Mutating a nanobody against a KaiC-like domain-containing protein

The surface this nanobody covers belongs to a KaiC-like domain-containing protein from Thermococcaceae. Helices and strands together present a patch of hydrophobic side chains, with charged residues and a loop close by.

The target sequence is: MELINTKIPQLDEALGGGILEDSIVLITYDTYSQGWTLAFEILRKRIEEGDFGVIINSVLPLSMLNMELRRIGFDIFKEGEKGNLGIIDVFASFYGINYQQPYVYYENMDRETYLPKFMSLYRKMLSERIKDRRPIGIQVTADGFAFLIGEERELRNLQKNLAAKENALLHEKRKRPINITLLNRDRVSQRYLSWLSLYSQYQIDFSSQEGRLEEKMFIRKSPLPNFKPTTRIFKLENGKINII

The starting nanobody, numbered sequentially along its chain rather than by an antibody scheme, is: EVQLVESGGGLVQAGGSLRLFCAASGFTVSDANIAWLRQAPGKRREWVADIDSSGYALYADSVKDRFTISRDNAKNTVSLQMNSLKPEDTAIYFCARFKPILILGILYGGRYYDYWGQGTQVTVSS

Backbone model:
Amino acid sequence: MELINTKIPQLDEALGGGILEDSIVLITYDTYSQGWTLAFEILRKRIEEGDFGVIINSVLPLSMLNMELRRIGFDIFKEGEKGNLGIIDVFASFYGINYQQPYVYYENMDRETYLPKFMSLYRKMLSERIKDRRPIGIQVTADGFAFLIGEERELRNLQKNLAAKENALLHEKRKRPINITLLNRDRVSQRYLSWLSLYSQYQIDFSSQEGRLEEKMFIRKSPLPNFKPTTRIFKLENGKINII
Amino acid sequence: EVQLVESGGGLVQAGGSLRLFCAASGFTVSDANIAWLRQAPGKRREWVADIDSSGYALYADSVKDRFTISRDNAKNTVSLQMNSLKPEDTAIYFCARFKPILILGILYGGRYYDYWGQGTQVTVSS
Repeated sequence: MELINTKIPQLDEALGGGILEDSIVLITYDTYSQGWTLAFEILRKRIEEGDFGVIINSVLPLSMLNMELRRIGFDIFKEGEKGNLGIIDVFASFYGINYQQPYVYYENMDRETYLPKFMSLYRKMLSERIKDRRPIGIQVTADGFAFLIGEERELRNLQKNLAAKENALLHEKRKRPINITLLNRDRVSQRYLSWLSLYSQYQIDFSSQEGRLEEKMFIRKSPLPNFKPTTRIFKLENGKINII
Repeated sequence: EVQLVESGGGLVQAGGSLRLFCAASGFTVSDANIAWLRQAPGKRREWVADIDSSGYALYADSVKDRFTISRDNAKNTVSLQMNSLKPEDTAIYFCARFKPILILGILYGGRYYDYWGQGTQVTVSS
């Protein structure tokens, strides 16, 4: 099992060394936090190392999502055109948005059909675009999925999938992914958050402060042996993320 | 009762072709994900190809461009057309139904196989 360097030294230190492949990294934040941007900074750094970004969109039209990302200099359309990024667009799939970009994957979906269709789209992306690269997945967002699918249904599906993963035969020559899950805590029940926390190997919680750029960044959970839970200060200023 | 039965195996010369069939009962193949795996003597069972419920097929690098998996919904079967066969393709071939692994909308490369056929022998002579 490979340990992946985020190329963000203060983050790697706080996590106890980096991110294990095949891990779920849960990033939670309140409504006014900019902490979600950390996921995309990790992705930017890993793309520079040759990894492939997989954005799973459940919340916004891509034009609006990209406007938010431009605040840290990330452009999903530019990275898609370069071949560094693919998008599985669940939001477009549920609401009938059509995109012309060939790296945006979508198909008519509803609460009953999304799982097999999502799986088929990801398998296409693996074959057509990801190839031998490590997938760096960002779920935008778990609260968006909860809104579309329902918290209870998603949790039940997750439990079934964990059981299936325990029994799975894995392809050893494919690089294992890193999965980053974004969750706005204010949009879900505490019960849903607590189950997601249980299933995640890493957890980072962001809390905004009224009238301040600085946010509390609590690194709550890591599977690494030298990890200790710790609080850092997070600031997004002039498009740059700084962790103190 | 869920069952998968393979057929079409046999002896063939290198460079030849065979078509394997997997007949399903107790479920509808158009709603399922079906894979072909093979096991050579003394080796682990390895994934060869699969077709998902949406009809999209994937292949192992070792058989890509030589093998074709397809589905016949009317006959409730999945088939594997094997062309340009090589001695290293000699194995028992199994069909299996699988479920993909999904966690929070992110896929892993693994598969959970819940039902298996008995296998059919393919022998490729040089």

Every structure here is modelled, and every verdict on binding is a prediction from that model, not a measurement.

At the start, the binder's CDR3 lays a hydrophobic stretch, Ile101 to Tyr108, against target residues including Phe118, Tyr122 and Leu158. In CDR2, Asp50 and Asp52 form salt bridges with the target's Arg123. Each variant is built on the best design so far, the incumbent, and compared with it. All mutations are in the binder.

After G105A, the binder is predicted to bind more loosely. Gly105 in CDR3 only grazes the target's Ile56, Phe118, Gln139 and Phe145, whereas alanine rests against all but Phe118. The binder's Tyr113 also gains a hydrogen bond to the target's His171. These gains do not explain the loss, though the loop may need glycine's backbone freedom.

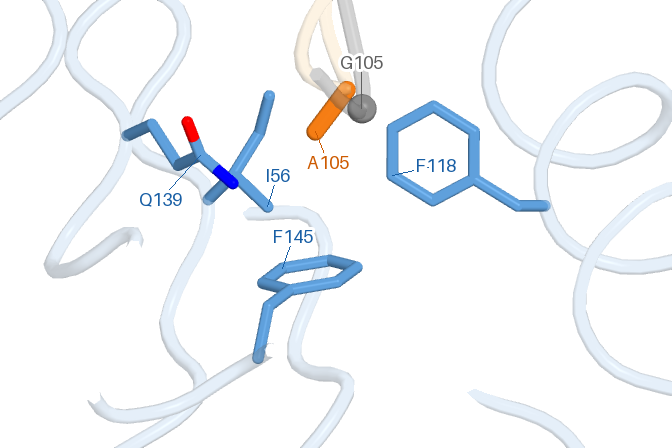
G105A is shown with the old side chain in gray, the new one in orange, and target residues Ile56, Phe118, Gln139 and Phe145 in blue. Dashes in these pictures mark polar contacts in a single prediction; only those that persist from model to model count as bonds in the text.

The P100G+L104N+G109P change seems to help predicted binding greatly. Within CDR3, Gly100 gives up proline's packing against the target's Met119. Asn104 trades contacts with the target's Gln139 and Leu158 for a hydrogen bond to Thr181. Pro109 settles against the target's Leu170 and Arg174, where glycine made little contact, and may stiffen the loop. The binder's Tyr113 again bonds to the target's His171. This variant alone cannot assign credit, and all three mutations pass into the new incumbent.

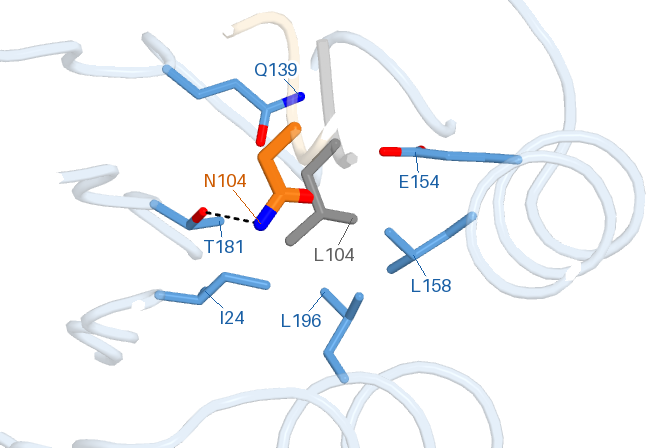
L104N is shown with target residues Ile24, Gln139, Leu158, Thr181 and Leu196.

For the binder carrying N33V+R111V+Y113N, predicted association is strongly disfavored relative to the incumbent. Position 33 in CDR1 stays peripheral. In CDR3, Val111 loses arginine's salt bridge to the target's Glu172 and its backbone hydrogen bond to Leu169, while Asn113 loses tyrosine's hold on the target's Leu169 and His171. The binder shifts, suggesting that these contacts help position it.

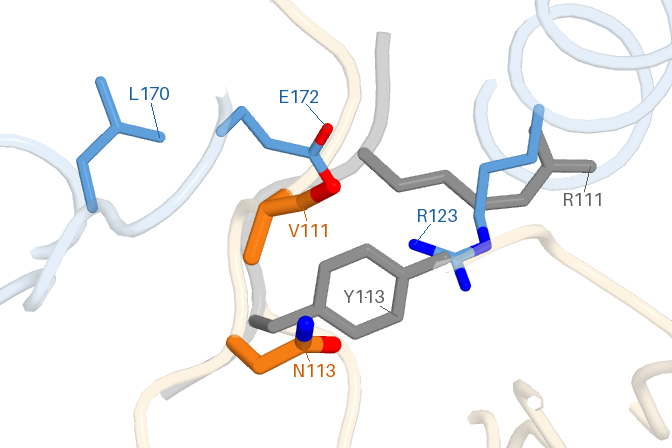
R111V and Y113N are shown with target residues Arg123, Leu170 and Glu172, the old binder overlaid on the new pose.

For the G100I+Y108Q+Y113L variant, the modelled interface binds far worse. Ile100 reaches the target's Tyr122 and Arg123. Gln108 makes new hydrogen bonds but gives up the ring's contacts with the target's Asp22 and Leu170, and Leu113 loses the hydrogen bond to the target's His171. The binder moves, so the new contacts may come at the expense of a better overall fit.

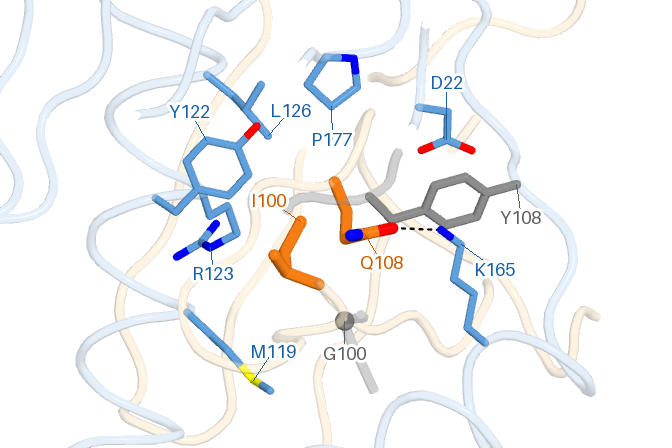
Y108Q and G100I are shown with target residues Asp22, Met119, Tyr122, Arg123 and Lys165.

With the incumbent as the baseline, D52N+I106Q+G110S sharply lowers predicted affinity. No reliable binding arrangement emerges, so only the old contacts offer clues. Asn52 lacks the charge that paired with the target's Arg123, and Gln106 puts a polar amide where isoleucine met the target's Val54, Ile56 and Tyr122. Ser110 replaces a flexible glycine. Any of these could contribute.

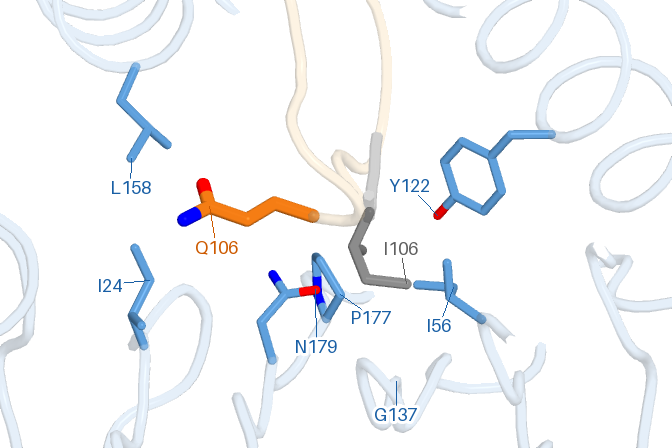
I106Q is shown with target residues Ile56, Tyr122, Gly137, Pro177 and Asn179.

After N104L+I106A+R111V, the binder is expected to bind more loosely. Leu104 exchanges a hydrogen bond for packing against the target's Ile24, Leu158 and Leu196. The small Ala106, however, loses most of isoleucine's contacts, and Val111 keeps the backbone bond to the target's Leu169 but cannot pair with Glu172. These losses plausibly outweigh the added packing.

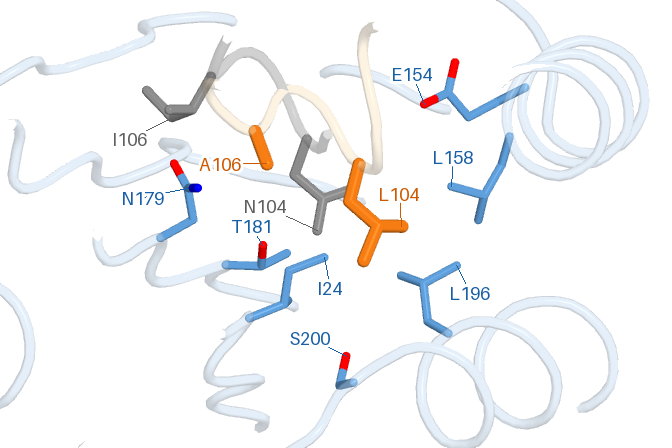
N104L and I106A are shown with target residues Ile24, Leu158, Asn179, Thr181 and Leu196.

The G100L+R111K+Y113H change seems to hurt predicted binding badly. Leu100 presses against the target's Met119 and Arg123, and the binder shifts. Lys111 retains a positive charge yet only brushes the target's Leu169 and Glu172, while His113 finds no stable partner. Even conservative substitutions can lose their contacts, although the added bulk at position 100 may be what displaces them.

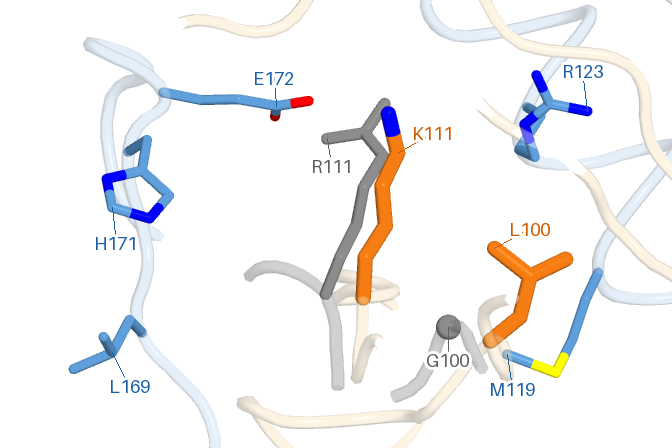
R111K and G100L are shown with target residues Met119, Arg123, Leu169, His171 and Glu172.

For the binder carrying I103W, association is predicted to be disfavored relative to the incumbent. Ile103 in CDR3 fits among the target's Ile24, Leu158, Asn161 and Leu162, but tryptophan merely skims Ile24 and Asn161. The larger side chain makes less contact, probably because its rigid ring cannot enter the same space.

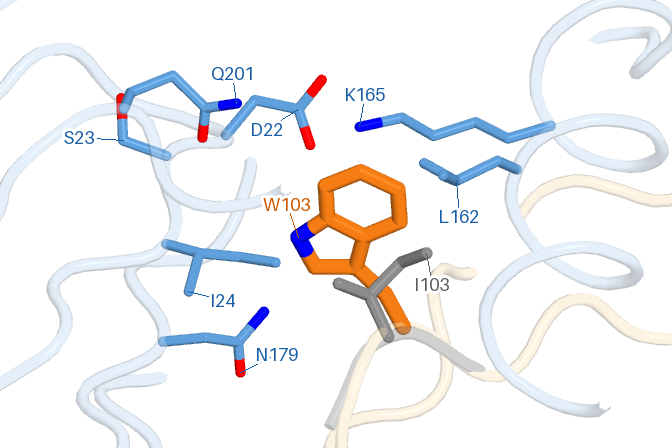
I103W is shown with target residues Asp22, Ile24, Leu162, Lys165 and Asn179.

For the G105M+I106E+Y112L variant, the interface is expected to bind far worse. Met105 gains packing against the target's Ile56, Phe118 and Phe145. Glu106 sheds hydrophobic contacts and sits near the target's Asp22, where like charges probably repel. Leu112 loses tyrosine's contacts with the target's Ala164 and Asn167, and the binder changes position.

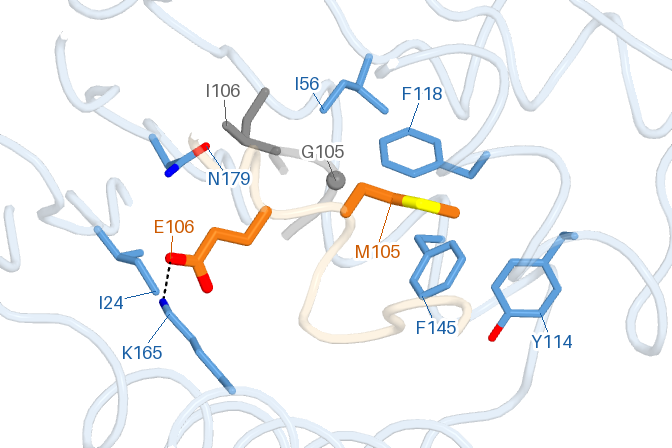
I106E and G105M are shown with target residues Ile24, Ile56, Phe118, Phe145 and Asn179.

Against the incumbent, N33S lowers predicted affinity. Both asparagine and serine at this CDR1 position make only glancing contact with the target's Met119, so the contacts leave the result unexplained.

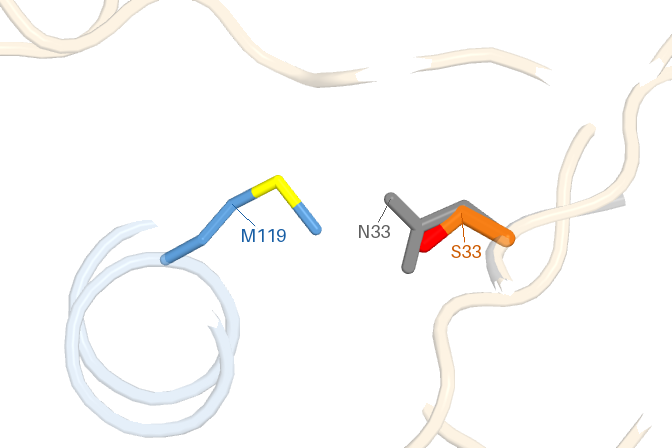
N33S is shown with target residue Met119.

After L107D+Y108N+R111P, the binder is predicted to bind much more loosely, and it cannot be placed on the target with confidence. In the incumbent, Leu107 lies against the target's Tyr122, and Tyr108 against the target's Asp22, Lys165 and Leu170. Small polar replacements presumably cover these surfaces poorly. Pro111 has neither arginine's charge nor a backbone NH to donate a hydrogen bond.

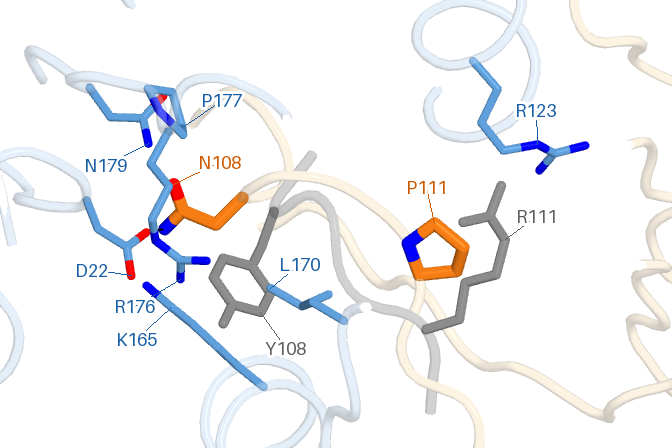
Y108N and R111P are shown with target residues Asp22, Arg123, Lys165, Leu170 and Pro177.

The L102F+I106L+R111V change seems to do great harm to modelled binding. Phe102 keeps leucine's contacts with the target's Leu115, Phe118 and Met119. Leu106 loses contact with the target's Val54, Ile56 and Tyr122, hinting that shape matters here as well as hydrophobicity. Val111 again forfeits the salt bridge, and the binder's Tyr113 lets go of the target's His171. No single mutation can be blamed.

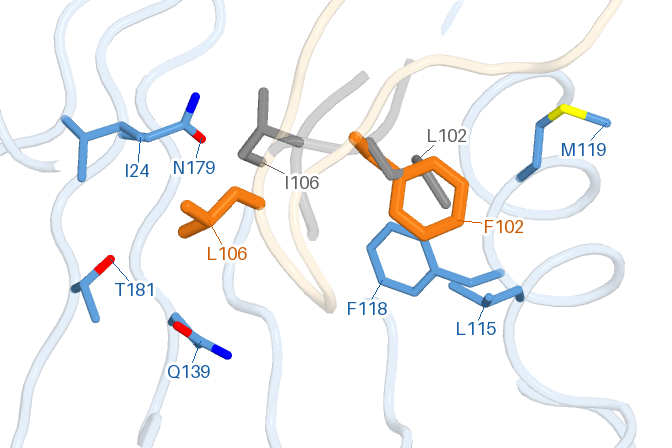
I106L and L102F are shown with target residues Ile24, Leu115, Phe118, Met119 and Asn179.

For the binder carrying G110I, computed association is strongly disfavored relative to the incumbent. Gly110 lightly touches the target's Ala168, Leu169 and Leu170, while isoleucine makes no lasting contact. Elsewhere, the binder's Trp47 leaves the target's His171, and its Ile106 leaves the target's Val54 and Tyr122. Glycine may permit a CDR3 shape that a branched residue disturbs.

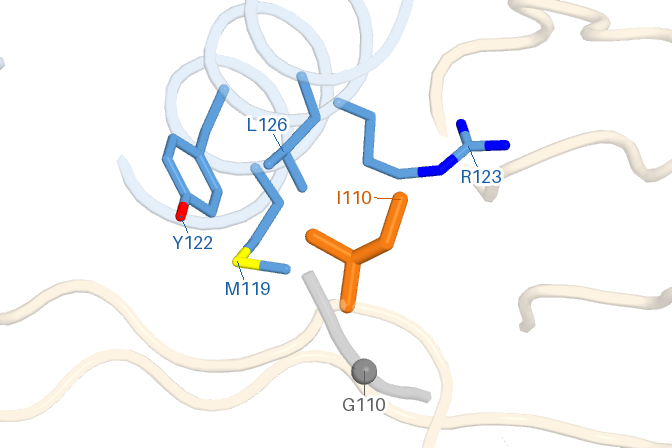
G110I is shown with target residues Met119, Tyr122, Arg123 and Leu126, the old binder overlaid on the new pose.

For the N104L variant, the interface is predicted to bind better, and this becomes the incumbent. Restoring the original leucine replaces the hydrogen bond to the target's Thr181 with packing against Ile24, Leu158, Thr181 and Leu196, a largely nonpolar site that appears to suit it. The binder's Ile103 loses some packing but gains a backbone hydrogen bond to the target's Asn179. In hindsight, P100G+L104N+G109P advances despite L104N, and N104L+I106A+R111V falls behind because of one or both of its other mutations.

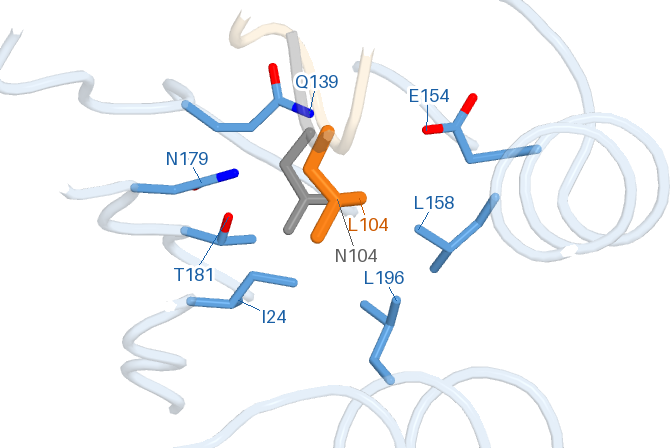
N104L is shown with target residues Ile24, Leu158, Asn179, Thr181 and Leu196.

The best design overall differs from the start only by P100G+G109P, two mutations never tested apart. It is predicted to bind far better than the starting nanobody, through a confidently modelled interface.

Its sequence is: EVQLVESGGGLVQAGGSLRLFCAASGFTVSDANIAWLRQAPGKRREWVADIDSSGYALYADSVKDRFTISRDNAKNTVSLQMNSLKPEDTAIYFCARFKGILILGILYPGRYYDYWGQGTQVTVSS

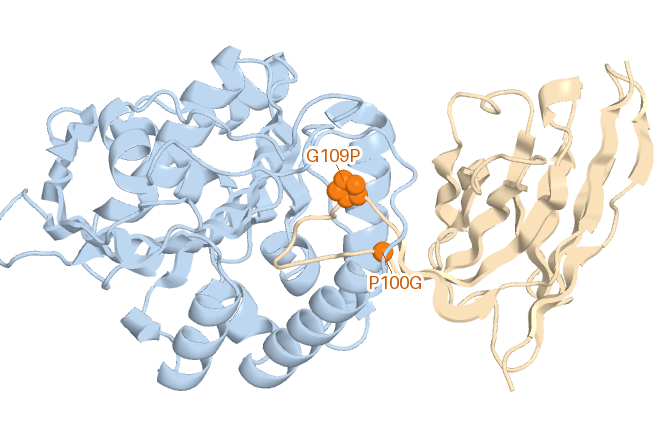
The final complex is shown with the target in pale blue, the binder in pale orange, and side chains that differ from the start as orange spheres.

Against this target, the predictions favor a hydrophobic CDR3 with closely fitted side chains. The binder's Leu102 meets the target's Phe118, its Ile103 and Leu104 cover the target's Ile24 and Leu158, its Ile106 meets the target's Pro177 and Asn179, and its Leu107 meets the target's Tyr122. Glycines at 100, 105 and 110 and proline at 109 are favored alongside them, perhaps for the loop shape they allow.

Around that core, the favored design pairs its acidic Asp50 and Asp52 with the target's Arg123, and its Arg111 with the target's Glu172. It keeps Asn33 and tyrosines at 108, 112 and 113, the last bonding to the target's His171. The predictions argue against tryptophan at 103, asparagine at 104 and added bulk at 105 or 110. With less certainty, because those mutations come in combinations, they also discourage bulk at 100 and any replacement of Ile106, Arg111 or Tyr113.